User: Which surface of the target, a bacterial DUF2007 domain-containing protein, does this nanobody cover?

Target: MATKKSSADMSFIRTAVIENAIEAQVVSNVLRQEDIPHELRSYHDTAYDGLFQMQLGWGELRTPEVFREQVLDILREIRGEN

Starting binder: EVQLVESGGGVVQPGGSLRLSCAASGFIFSRSPMYWYRQAAGIERELIASINTYGRTQFVDSVKGRFTISRDNSENTMYLQMNSLRAEDTGLYYCAKAVPDDSAPAGTFIMNIDVWGQGTLVTVSS

The predicted pose of the binder on its target:
Amino acid sequence: MATKKSSADMSFIRTAVIENAIEAQVVSNVLRQEDIPHELRSYHDTAYDGLFQMQLGWGELRTPEVFREQVLDILREIRGEN
Amino acid sequence: EVQLVESGGGVVQPGGSLRLSCAASGFIFSRSPMYWYRQAAGIERELIASINTYGRTQFVDSVKGRFTISRDNSENTMYLQMNSLRAEDTGLYYCAKAVPDDSAPAGTFIMNIDVWGQGTLVTVSS
């Protein structure tokens, strides 16, 4: 039986800068396993952003605020900063 | 029928405590992350706490250290223990169940709220 869906009420914030594509893939896989909603926004998606790539990293990871600390912990583990 | 029923709200003085319950039915509770939202008058609902399927909890800063969340999978019930209550905690408290958005592109994982409870009112007044 299908239930009536409501609109998503999870306000996303910019939680972290992602430094490279491998990190992006790994963190997204971990967040999916933890059922953490997220959105990866690559700076490479714009044709004219070559100048910003060296200064801004690969892109940004956006998640709901409630998960911010958990996501940062996950990134530290991926980066070997434990 | 998927159903969530909140209870435990009431009137308390500042500094007081309340324990809210969210009784769930109609789905596999143990396989569902669960959420607490609150809504003050004239404001949109705010996601304040989450608990995943193995009991890991997360909170927004405004309630961290004062609220705790737990689940009892054998009773299909989630709890919110609210301590050190403040006037700004006044509002209608909802539990919620979400499902993944299957149409999300790679690098995006969106959850849509599937079911809300009807809410339980918490009033913190001097």

Reply: It covers the target's N-terminal loop around M10, a helix, loop and strand running from R32 to L40, and a helix bearing V66, F67 and Q70. Numbering is sequential along each chain, with no antibody scheme. Structures and binding changes alike are computed, reflecting how a structure prediction model rates each variant's interface. Each variant is built on and compared with the template, the best design so far.

User: What does Q to D at binder position 58 do?

Reply: Q58, in CDR2, lies against target V66, F67 and Q70 and hydrogen-bonds to Q70. Predicted binding is reduced, and the variant has no reliable pose. A shorter, charged side chain probably suits this partly hydrophobic patch poorly.

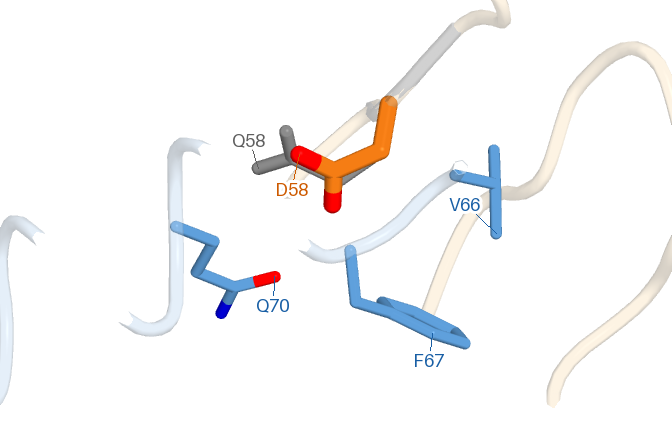
Q to D at position 58, overlaid on the template's pose, with the old side chain gray, the new one orange and target V66, F67 and Q70 blue. Here and below, any dashes link polar atoms that lie close in one sampled model; the discussion ignores those that don't recur across predictions.

User: How about Y to W at position 35, Y to K at 54 and F to L at 59?

Reply: Y35 in CDR1 rests on target M10. In CDR2, Y54 hydrogen-bonds to target E34 and F59 grazes target V66. Predicted binding is essentially unchanged, so the template stays. W35 adds target P37, and binder N112 meets target K5, but K54 finds no lasting partner and L59 remains peripheral. Gains and losses may cancel.

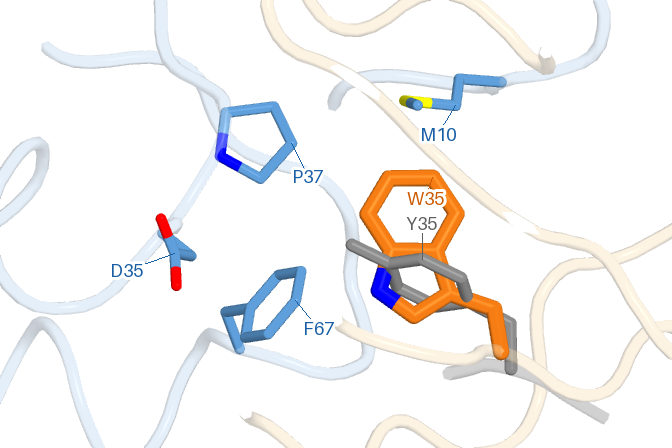
Y to W at position 35, with target M10, D35, P37 and F67.

User: And P to S at position 33, Y to N at 54 and R to Q at 56?

Reply: P33 in CDR1 sits on target D35, Y54 bonds to target E34, and R56 in CDR2 leans on target Q70. Predicted binding is greatly reduced. No dependable pose emerges. Disturbing these contacts together may be too much, though no single substitution can be blamed.

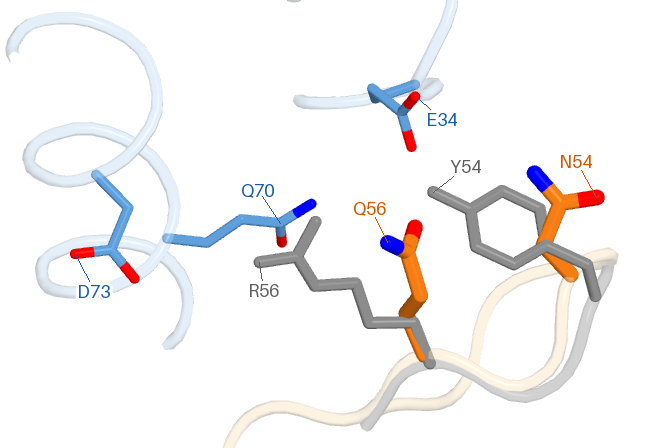
R to Q at position 56 and Y to N at 54, on the template's pose, with target E34, Q70 and D73.

User: What about P to L at position 33, S to M at 50 and F to R at 59?

Reply: P33 contacts target D35, S50 in CDR2 contacts target F67, and F59 skims target V66. Predicted binding is improved, and this variant becomes the template. All three positions keep their partners, but the pose shifts: binder M111 gains target D35, while binder Y37, L47 and R56 leave target D9, V66 and Q70, respectively. Methionine may fill the space beside target F67 better than serine, though its effect is not isolated.

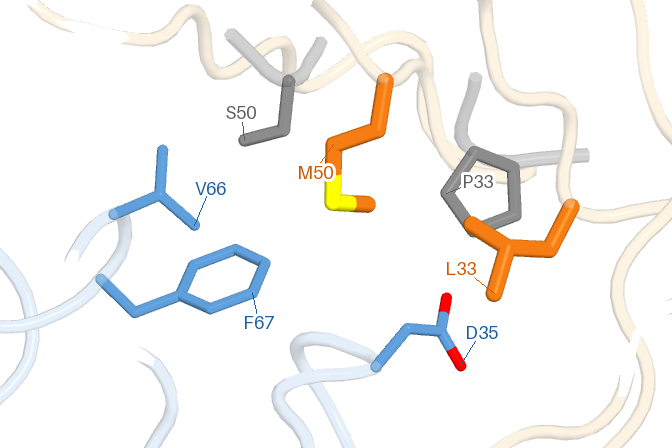
S to M at position 50 and P to L at 33, with target D35, V66 and F67.

User: What comes of M to F at position 50, F to D at 109 and M to L at 111?

Reply: M50 touches target F67. In CDR3, F109 nestles among target R32, D35, I36 and H38, with a backbone hydrogen bond to H38, and M111 touches target D35. Predicted binding is sharply reduced, leaving no trustworthy pose. Replacing an aromatic ring with a carboxylate near target D35 is one plausible cause.

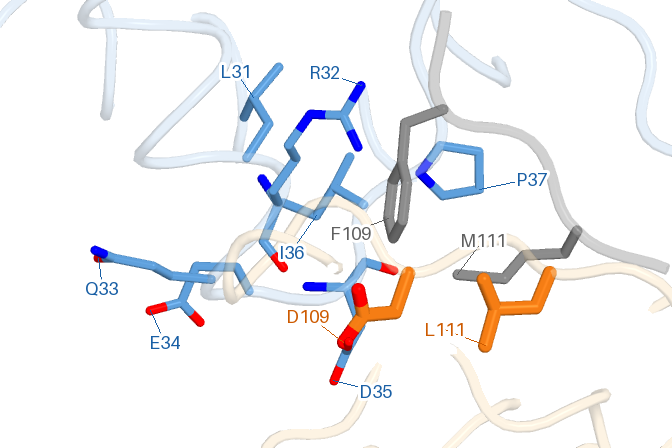
F to D at position 109 and M to L at 111, on the template's pose, with target L31 through P37.

User: And T to Y at position 53, F to S at 109 and M to T at 111?

Reply: T53 in CDR2 brushes target D35, which F109 and M111 both lie against. Here too, predicted binding is greatly reduced. The binder cannot be placed reliably. Small polar residues probably cannot replace the two large hydrophobic ones, although the added tyrosine could also interfere.

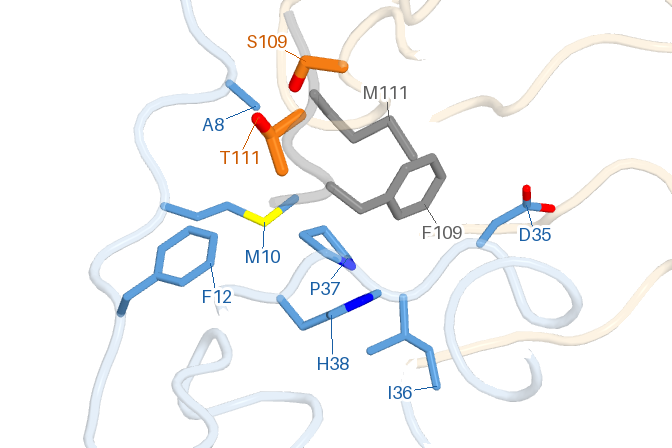
F to S at position 109 and M to T at 111, on the template's pose, with target M10, D35, I36, P37 and H38.

User: What does D to W at position 114 do?

Reply: D114, in CDR3, has no consistent contact with the target. Predicted binding is strongly reduced, and the pose becomes uncertain. The contacts do not explain this; tryptophan may disturb the loop's shape.

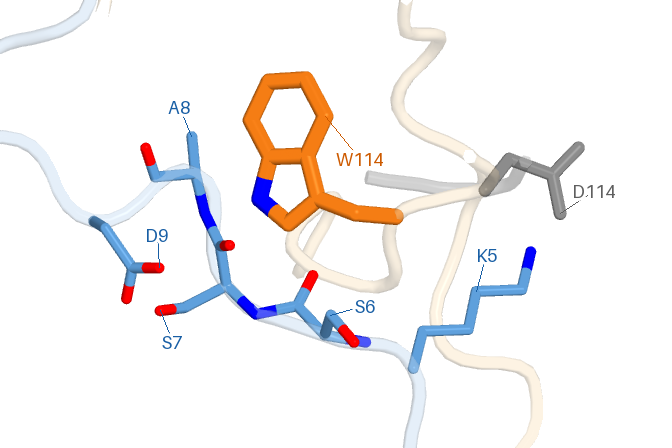
D to W at position 114, on the template's pose, with target K5 through D9.

User: How about N to Q at position 52, Y to F at 54 and I to T at 113?

Reply: N52 in CDR2 hydrogen-bonds to the target's E34 backbone and touches its D35. Y54 now only grazes target Q33, and I113 in CDR3 rests on target S7 and A8. Together the substitutions leave predicted binding much reduced, with no convincing pose. The longer glutamine may misplace a hydrogen-bonding group, but the three effects cannot be separated.

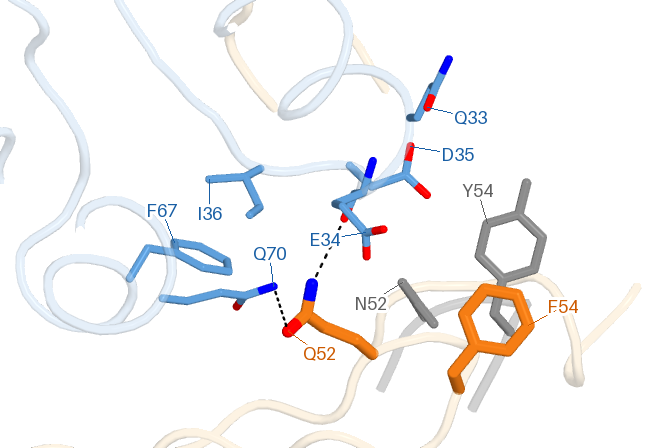
N to Q at position 52 and Y to F at 54, with target Q33, E34 and D35.

User: And Y to R at position 54?

Reply: Y54 makes only glancing contact with target Q33. With arginine, predicted binding is improved, and the substitution joins the template. R54 hydrogen-bonds to the target's Q33 backbone and forms a salt bridge with its E34. Lysine found no partner here in an earlier combination, so arginine's reach and hydrogen-bonding geometry may matter alongside charge.

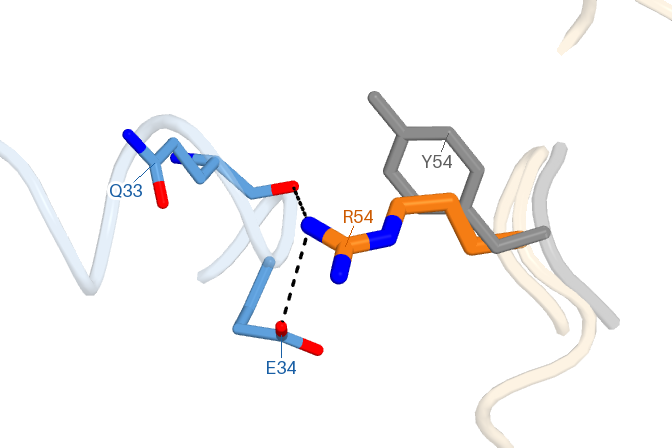
Y to R at position 54, with target Q33 and E34.

User: What about Q to N at position 58?

Reply: Q58 lies on target F67 and hydrogen-bonds to target Q70. Predicted binding is reduced. N58 keeps both interactions, so the contacts offer no explanation. Since aspartate also fares worse, glutamine's extra length may allow better geometry.

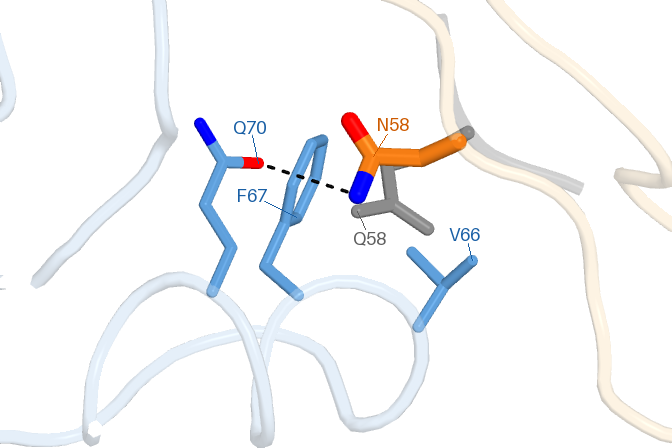
Q to N at position 58, with target V66, F67 and Q70.

User: What happens with L to P at position 33?

Reply: L33 sits against target D35. Restoring the starting proline gives improved predicted binding, and it is carried forward. P33 keeps that contact, binder N52 adds packing and a hydrogen bond with target E34, and the binder's T53 backbone bonds to target D35. Binder R56 loses a salt bridge to target E34. Proline's compact, rigid ring may help the neighboring CDR2 settle against the acidic pair.

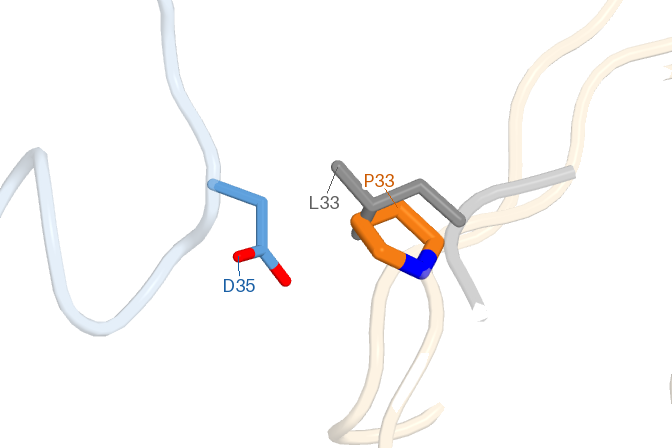
L to P at position 33, with target D35.

User: And I to Y at position 113?

Reply: I113 pairs backbone to backbone with target S6. Predicted binding is greatly reduced. The pose moves, and Y113 bonds to the target's K5 backbone instead, lying against its K5 and S6. Binder Y37 and M111 lose their hydrogen bonds to target A8, and binder N52 loses its packing with target E34. The bulky ring seems to push the target's N-terminal loop out of register.

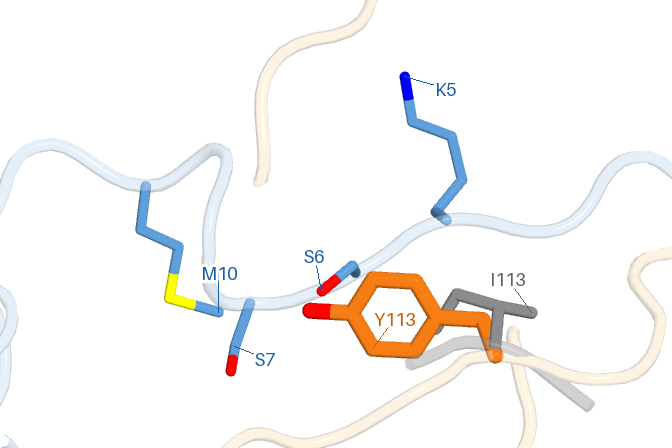
I to Y at position 113, with target K5, S6, S7 and M10.

User: How about M to S at position 111, N to K at 112 and V to M at 115?

Reply: In CDR3, M111 shares a backbone hydrogen bond with target A8 and contacts target D35 and P37. N112 skims target S6 through A8, while V115 has no regular partner. Predicted binding is severely reduced, and no pose is reliable. Losing methionine's packing may contribute, as may either other substitution.

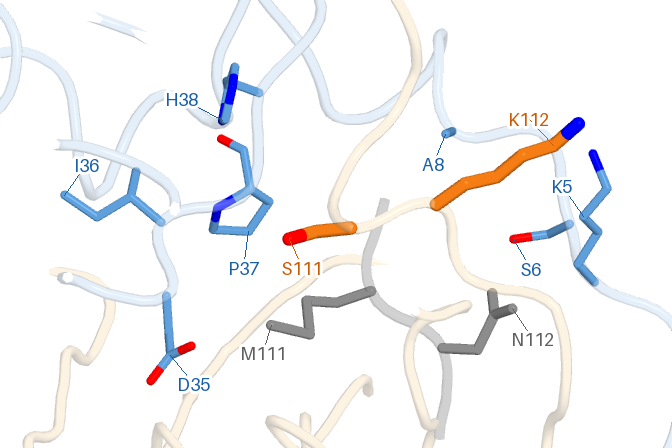
M to S at position 111 and N to K at 112, with target S6, A8, D35 and P37.

User: What of S to N at position 103, G to H at 107 and I to R at 113?

Reply: Also in CDR3, S103 has no lasting target contact, while G107 and I113 bond to the backbones of target L40 and S6, respectively. The result is greatly reduced predicted binding, with an unresolved pose. Larger side chains may obstruct the close approach that backbone pairing needs, though the cause is not isolated.

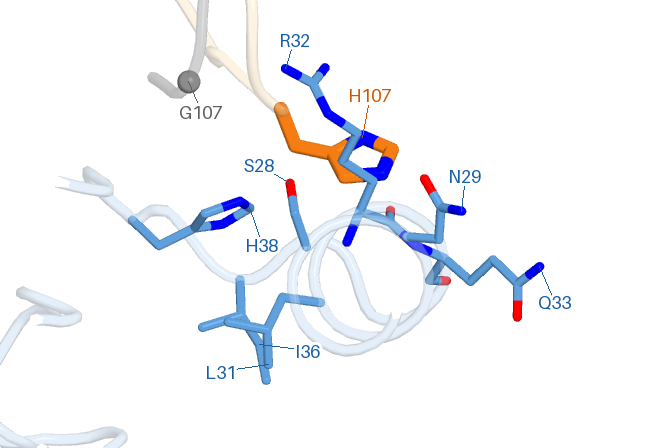
G to H at position 107, on the template's pose, with target R32, I36 and H38.

User: And P to Q at position 33?

Reply: P33 rests on target D35. Predicted binding is heavily reduced, with no credible pose to inspect. A flexible polar side chain probably offers neither proline's rigidity nor the nonpolar surface that proline and leucine share.

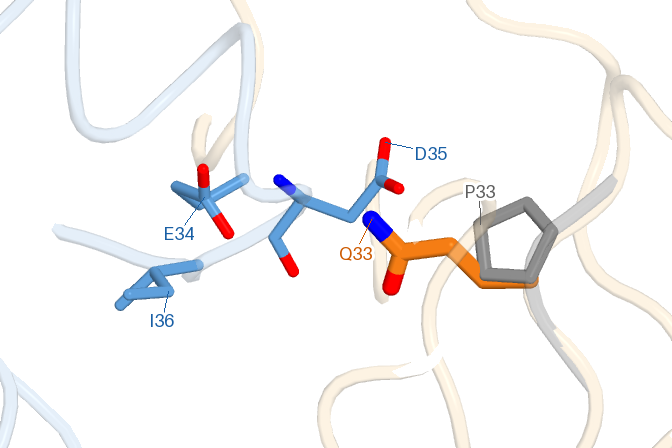
P to Q at position 33, on the template's pose, with target E34, D35 and I36.

User: What does R to K at position 56 do?

Reply: In this template, R56 lies against target Q70. With lysine, predicted binding is reduced. K56 only brushes target E34 and Q70. The charge is the same, so arginine's longer reach and flat tip probably supply the packing.

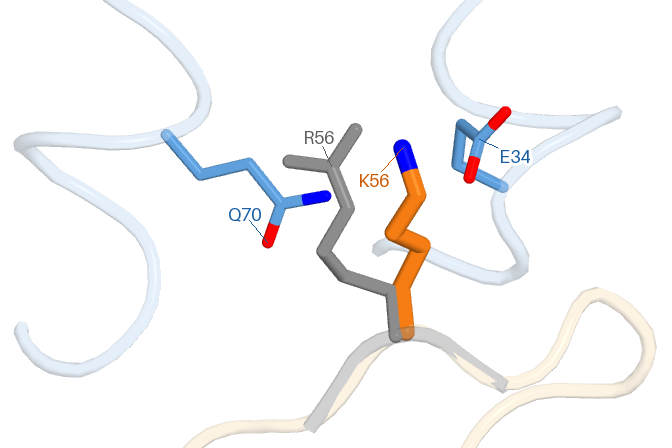
R to K at position 56, with target E34 and Q70.

User: How about N to H at position 112?

Reply: N112 lightly touches target S6, S7 and A8. Predicted binding is reduced. H112 grazes only the two serines, and binder Y37 loses its hydrogen bond to the target's A8 backbone. The ring may nudge that loop away.

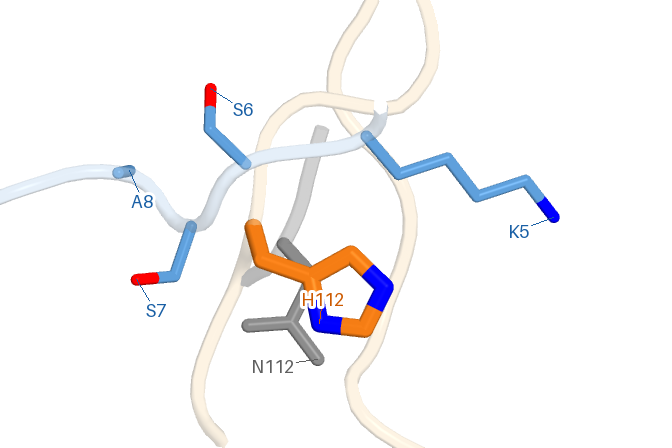
N to H at position 112, with target K5 through A8.

User: And M to L at position 111?

Reply: M111 bonds to the target's A8 backbone and lies against its D35 and P37. Predicted binding is greatly reduced. In a shifted pose, L111 touches target M10 and P37 without that bond. Binder Y35 loses target M10 and binder M50 loses target V66, although binder R56 gains a salt bridge to target E34. Branched leucine probably fits poorly where slender methionine can bend.

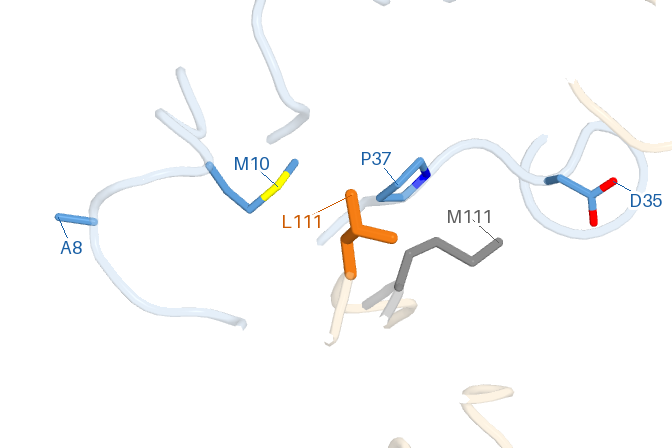
M to L at position 111, with target A8, M10, D35 and P37.

User: Which design is best overall?

Reply: It is this one: EVQLVESGGGVVQPGGSLRLSCAASGFIFSRSPMYWYRQAAGIERELIAMINTRGRTQRVDSVKGRFTISRDNSENTMYLQMNSLRAEDTGLYYCAKAVPDDSAPAGTFIMNIDVWGQGTLVTVSS

It carries S to M at position 50, Y to R at 54 and F to R at 59. Predicted binding is greatly improved over the start, and the interface is modelled with confidence.

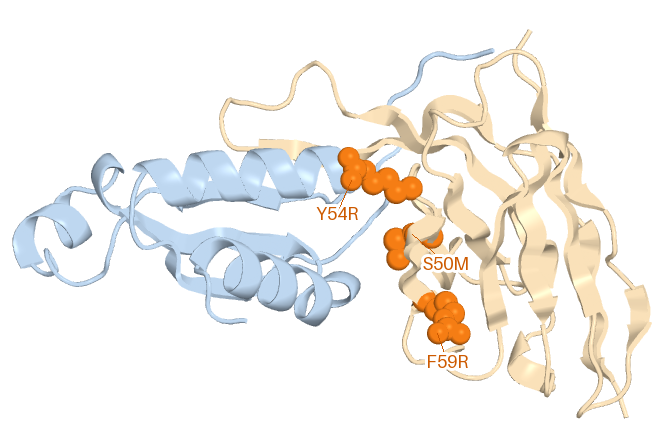
The whole complex, with the target pale blue, the binder pale orange and side chains that differ from the start as orange spheres.

User: What does this target want from a binder?

Reply: The predictions favor a CDR3 that pairs with the target's backbone: binder G107, F109, M111 and I113 bond to target L40, H38, A8 and S6, respectively. Binder Y37 also holds target A8. Side-chain packing appears to call for an aromatic ring at 109 and flexible methionine at 111.

Around target E34 and D35, they favor binder proline at 33, small hydrogen-bonding residues at 52 and 53, and arginine at 54. Along target V66, F67 and Q70, they favor binder glutamine at 58, arginine at 56 and probably hydrophobic methionine at 50, whose contribution is never separated from that of R59.

They disfavor shortening binder residues 56 or 58, glutamine at 33, leucine at 111, and bulky rings at 112 through 114, even where the original residue has little contact with the target.